User: How does a nanobody grip a site that combines exposed backbone, a hydrophobic patch and several acidic side chains? The target is a TauD/TfdA-like domain-containing protein from Actinomycetes.

Target sequence: MTFSMPIDESRRHLHTTGFVLLRGCEFTDGRTVDRGAVGDLMSVFGKISARDGGTAIWPVRPATTDVHATFSVRAGAAEWHTDAAYRDVPEDLVALLCVRPAADGGVSRLLHQRHARTGLDADVVTALRQPSFSWRPPAVFGGGSIRQFPVLASDTVRWRWDNLEVARPHNAVAASFREHLAAASGALDLPLQAGDVLVFDNRRVLHSRTAFTDPRRHLLRVRLWTRAETRAGEQR

Starting nanobody: QVQLVESGGGLVQPGGRLRLSCAASGFTLRPTKMQWYRQSPGTERELVAAIFLNIVLIDYGDSVKGRFTISRDNAKTTVYLEMNSLKPEDTATYYCSALRSGKNYWGRGTQVTVSS

Predicted complex (target, then binder):
Amino acid sequence: MTFSMPIDESRRHLHTTGFVLLRGCEFTDGRTVDRGAVGDLMSVFGKISARDGGTAIWPVRPATTDVHATFSVRAGAAEWHTDAAYRDVPEDLVALLCVRPAADGGVSRLLHQRHARTGLDADVVTALRQPSFSWRPPAVFGGGSIRQFPVLASDTVRWRWDNLEVARPHNAVAASFREHLAAASGALDLPLQAGDVLVFDNRRVLHSRTAFTDPRRHLLRVRLWTRAETRAGEQR
Amino acid sequence: QVQLVESGGGLVQPGGRLRLSCAASGFTLRPTKMQWYRQSPGTERELVAAIFLNIVLIDYGDSVKGRFTISRDNAKTTVYLEMNSLKPEDTATYYCSALRSGKNYWGRGTQVTVSS
């Protein structure tokens, strides 16, 4: 569904609910991504982050996909996570722009931190609030320091399982939280269509994606800083 | 070469209306956003209205909300500003601007004068 929306209303909706979905955006010319148009659209919400190797607009495709490789799952589910968990200050927003959806599956999902917390034991919440969790940086960025952070703060969440490093006893808490997220209610399923732009608050909202087999699935991912105070983190 | 050509300005009485047009030409790739700004002598330019051409996102300056309407043609090469209930404080040079790939382009402007 396509309709006119004021820019201020789109920003307020994002602030209030943690996400906004814009439909019918034109950011391709045929099958070619119009990177200038992507940049111009993203400027509505913030400044594009380029701190991860200078690449601002990341293609999200099945890596090294061979259509004849029938013996393996081409793209399993992406578990609940927030982006840049290894950084001192994660980007404020993530945007996903759909160039081409998968024919089946590949559904984007959002889980607000308020739902992620629902039903957690008090002692688990207390443990997740300790600065006891770290995440490995991508090797291509030279490593950097191993800093520990809480998973939960007053209204924020920092989480990603596959690069989590945590010692006993907090490793059991982390595993418990992973299972809790997998069973959480309150997730929004957002089957993106071509021309969809999904923007969400990377500090308050976890995101995931269901499994799919279509090797032609193509999204763009952009990470954004909002106004001046969060831009101080761009260089770290 | 890129050109933005404004038209439709003029003299009008308070409470009157005008329609401004801005035609964009010479772009290799169509602009993503087009805007109207205005400036009176001794003041800074202020945003009047903006429209994205590649999605229907619209913005208005606070002083013109409810009185002015921005729109575009089907070919997305011309934008319009319908100005209703005009006031003396709307007197200004109105400039068209276009955004493409992070770069802004400007027209030469058209004068709007609201006076008895």

Advisor: It has to pair with the backbone and cover the patch without stranding those charges. Here CDR2 runs along target M5 to I7 and meets target L22, L41 and V44, while CDR1 and CDR3 face target E26, D34 and D40. Numbering is sequential along each chain. All structures and binding outcomes here are computed, with nothing measured. Each round mutates the baseline, the best nanobody so far.

User: What does I to E at position 58 do?

Advisor: In CDR2, I58 forms backbone hydrogen bonds with target M5 and I7. The modelled interface deteriorates sharply, and no reliable binding arrangement emerges. Glutamate has the same backbone groups, so its charged side chain is the likely trouble.

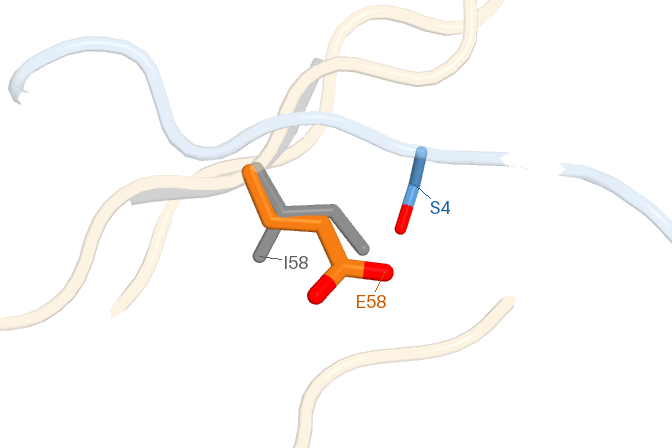
I to E at position 58, with the old side chain gray, the new one orange and target S4 blue. The close-ups each come from a single predicted structure, whose polar contacts are dashed; the discussion ignores those that don't recur across predictions.

User: And L to A at position 99?

Advisor: L99, in CDR3, rests against target D40. Predicted affinity decreases greatly, and the nanobody cannot be placed with confidence. Alanine may be too small to preserve that packing.

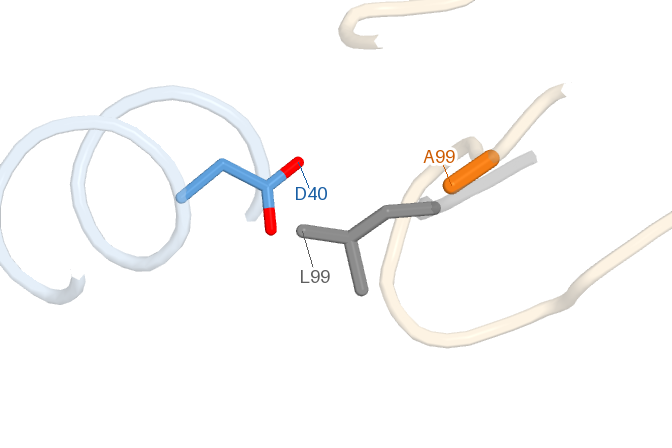
L to A at position 99, with target D40.

User: What about L to R at position 99?

Advisor: This swaps the leucine beside target D40 for a positive residue. It scores far below the baseline, with no trustworthy contacts to inspect. Taken with alanine, this suggests that leucine's nonpolar shape matters more than an opposite charge.

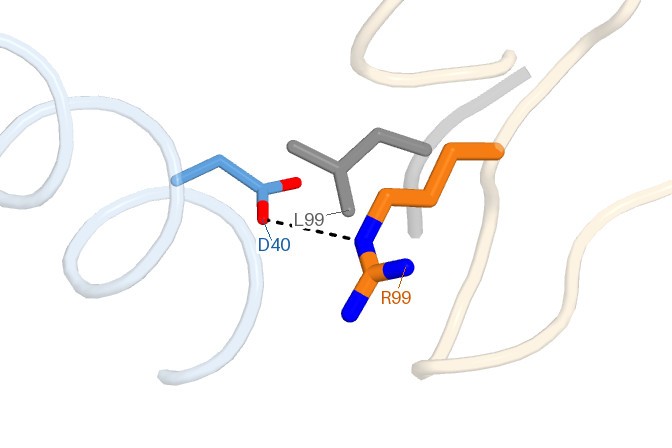
L to R at position 99, beside target D40.

User: How does G to R at position 102 fare?

Advisor: G102, in CDR3, hydrogen-bonds to target D40 through its backbone. The mutant is much less likely to bind, by the model, and its placement is uncertain. A long side chain may crowd the loop.

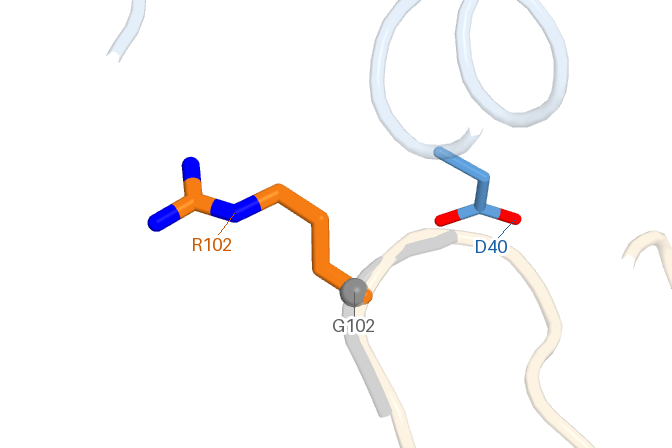
G to R at position 102, with target D40.

User: What happens with R to K at position 100?

Advisor: R100, also in CDR3, makes a salt bridge with target D34. The mutation is predicted to be very harmful, leaving no dependable complex. Since lysine keeps the charge, arginine's reach or its flat, hydrogen-bonding tip probably matters.

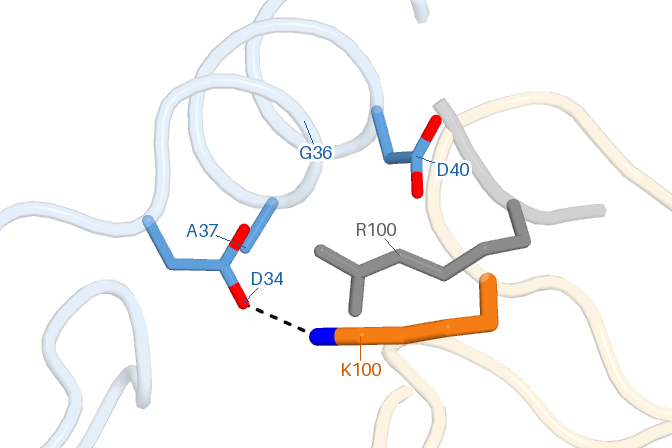
R to K at position 100, with target D34, G36, A37 and D40.

User: And R to K at position 30?

Advisor: R30, in CDR1, forms a salt bridge with target E26. This swap is predicted to be harmless but brings no gain, so the baseline keeps arginine. K30 makes no lasting target contact, which suggests that this bridge contributes little.

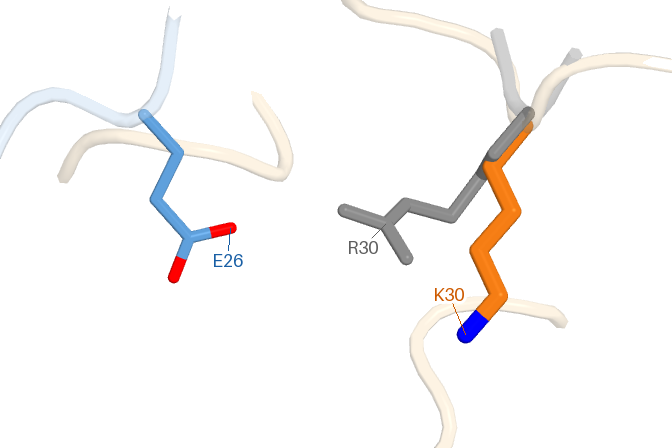
R to K at position 30, with target E26.

User: What about G to A at position 102?

Advisor: This adds a methyl group where the backbone bonds to target D40. Predicted affinity is essentially unchanged, and glycine stays. A102 keeps the hydrogen bond, so there seems to be room for a small side chain, though not for arginine.

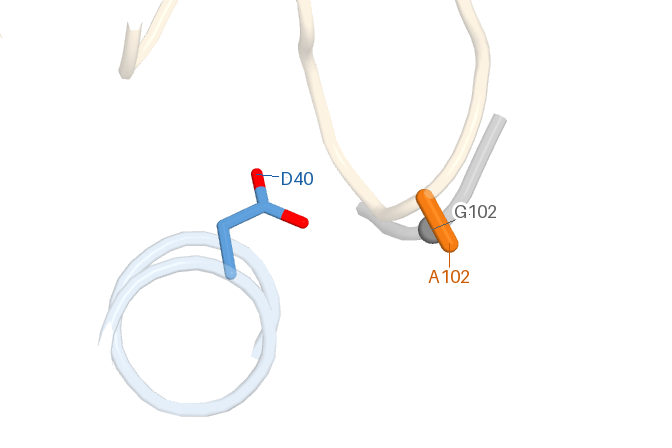
G to A at position 102, beside target D40.

User: What does L to K at position 29 do?

Advisor: L29, in CDR1, has no consistent contact with the target. The modelled interface improves, and K29 joins the baseline. It only grazes target D29 and D34, so the gain may reflect general attraction to an acidic surface rather than a specific bond.

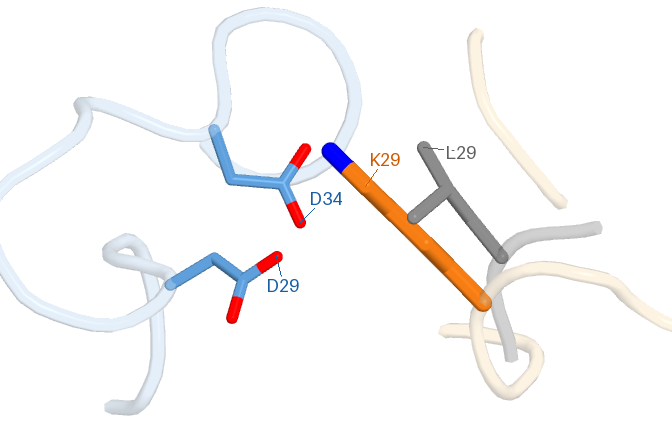
L to K at position 29, with target D29 and D34.

User: On that baseline, what about R to F at position 100?

Advisor: The arginine paired with target D34 becomes an aromatic ring. Predicted affinity decreases steeply, and no convincing complex forms. Phenylalanine is flat but uncharged, and lysine is charged but not flat, so this position may need both features.

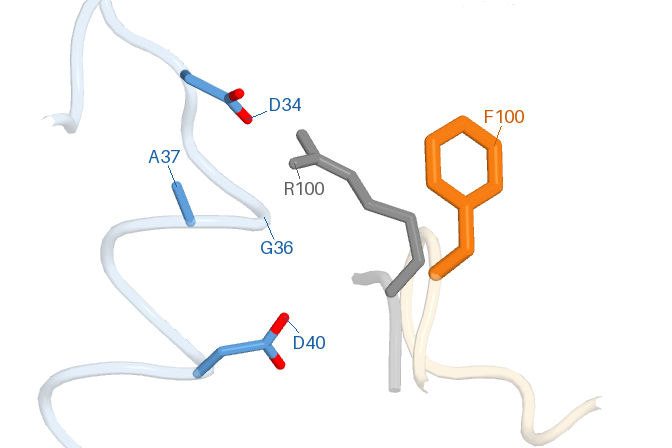
R to F at position 100, with target D34, G36, A37 and D40.

User: And T to Q at position 32?

Advisor: T32, in CDR1, sits against target A37 and D40 and hydrogen-bonds to the latter. The mutant scores far below the baseline, and its contacts cannot be assigned reliably. Glutamine can also hydrogen-bond, but is probably too long for this spot.

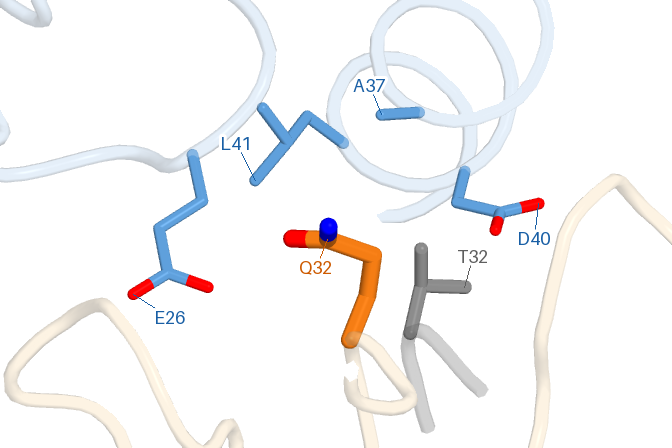
T to Q at position 32, with target E26, A37, D40 and L41.

User: How about T to K at position 32?

Advisor: A positive residue replaces the threonine touching target A37 and D40. This is predicted to be strongly harmful, again without a well-defined arrangement. The charge apparently cannot make up for losing a compact fit.

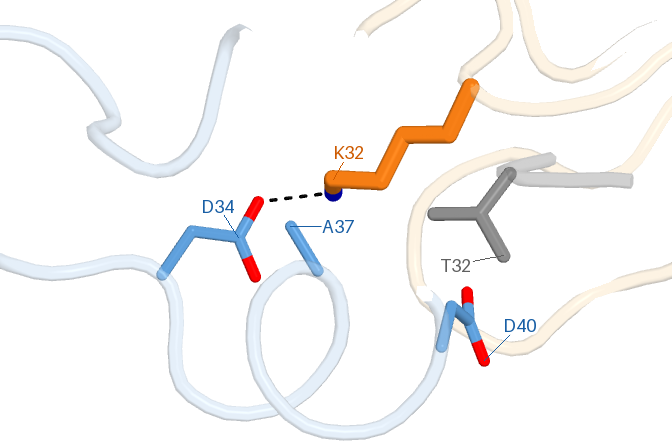
T to K at position 32, with target D34, A37 and D40.

User: What comes of F to L at position 52?

Advisor: In this baseline, F52 of CDR2 lies against target I7 and V44. The modelled interface deteriorates greatly. L52 still touches target V44 but loses I7, suggesting that the larger ring is needed to span the hydrophobic patch.

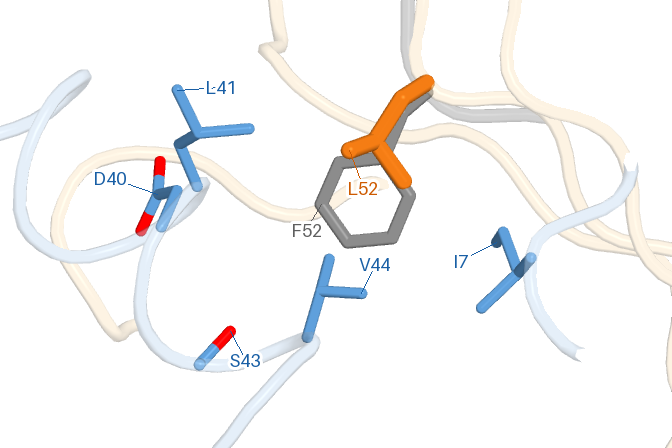
F to L at position 52, with target I7, L41 and V44 among the residues drawn.

User: And V to R at position 56?

Advisor: V56, in CDR2, touches target S4 and pairs with the backbone of target M5. Predicted affinity increases, and R56 is carried forward alongside K29. It keeps both contacts and also lies along target T2 and F3, while the nanobody's framework K76 loses its salt bridge with target E26. The wider packing probably explains the gain, since R56 makes no salt bridge with the target.

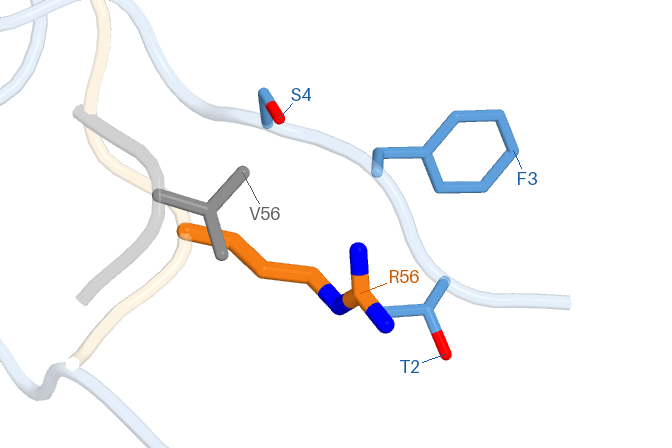
V to R at position 56, with target T2, F3 and S4.

User: What about S to V at position 101?

Advisor: The backbone of S101, in CDR3, hydrogen-bonds to target D40. By the model, this mutant is far less likely to bind. V101 keeps that bond, though a salt bridge that the baseline makes between framework K65 and target D8 disappears. The local contacts do not explain so large a drop.

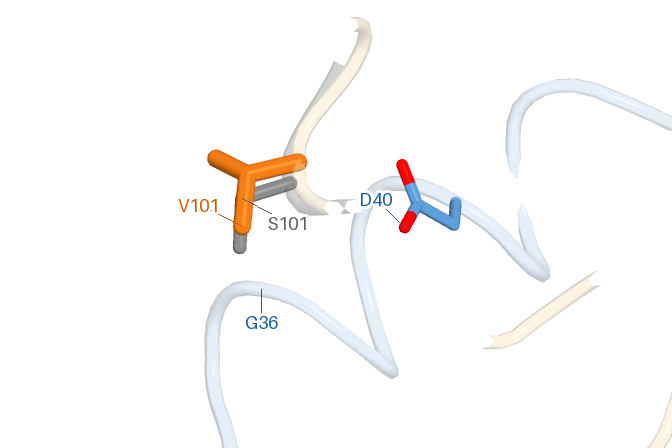
S to V at position 101, with target G36 and D40.

User: What does T to R at position 32 do?

Advisor: Going into this round, T32 touches and hydrogen-bonds to target D40. The mutant scores far below the baseline. R32 gains salt bridges with target D34 and D40 and presses against target G36 and A37. However, the nanobody's L99 and S101 lose their contacts with target D40, and its I55 loses target L22. As with glutamine and lysine, extra length seems to disturb the surrounding fit.

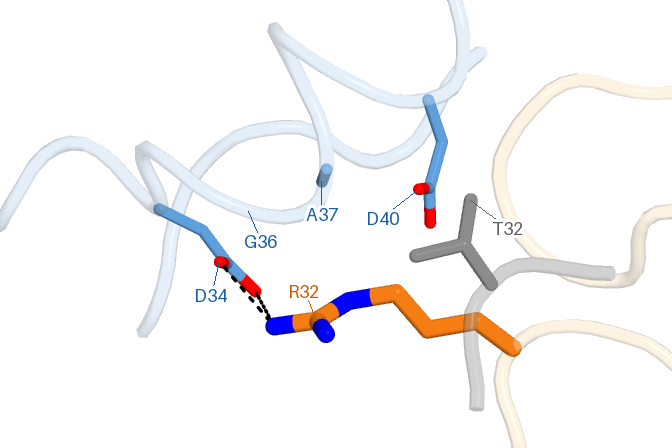
T to R at position 32, with target D34, G36, A37 and D40.

User: Which design comes out best overall?

Advisor: The one with L to K at position 29 and V to R at position 56. It scores far above the start, and its interface is predicted with confidence.

Final nanobody: QVQLVESGGGLVQPGGRLRLSCAASGFTKRPTKMQWYRQSPGTERELVAAIFLNIRLIDYGDSVKGRFTISRDNAKTTVYLEMNSLKPEDTATYYCSALRSGKNYWGRGTQVTVSS

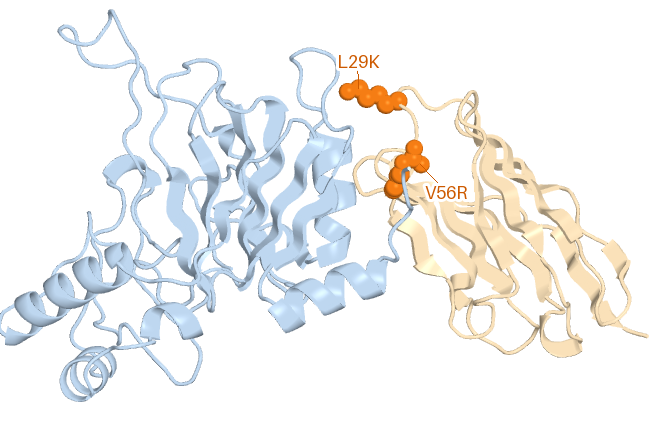
The final complex, with the target pale blue, the nanobody pale orange and its mutated side chains, K29 and R56, as orange spheres.

User: So what does this target want from a binder?

Advisor: The predictions favor a CDR2 that pairs its backbone with target M5, I7 and E26 through positions 54, 56 and 58, while F52, I55 and L57 cover the hydrophobic patch. They prefer the aromatic ring at 52 to leucine, and isoleucine at 58 to glutamate.

Around target D34 and D40, they favor a precise fit from the nanobody: compact T32, nonpolar L99, arginine at 100, serine rather than valine at 101, and glycine or alanine at 102.

Long positive side chains are predicted to help at 29, near the acidic surface, and at 56, along the target's N-terminus. The predictions argue against them at 32, 99 and 102, where fit around target D40 appears to count for more than opposite charge.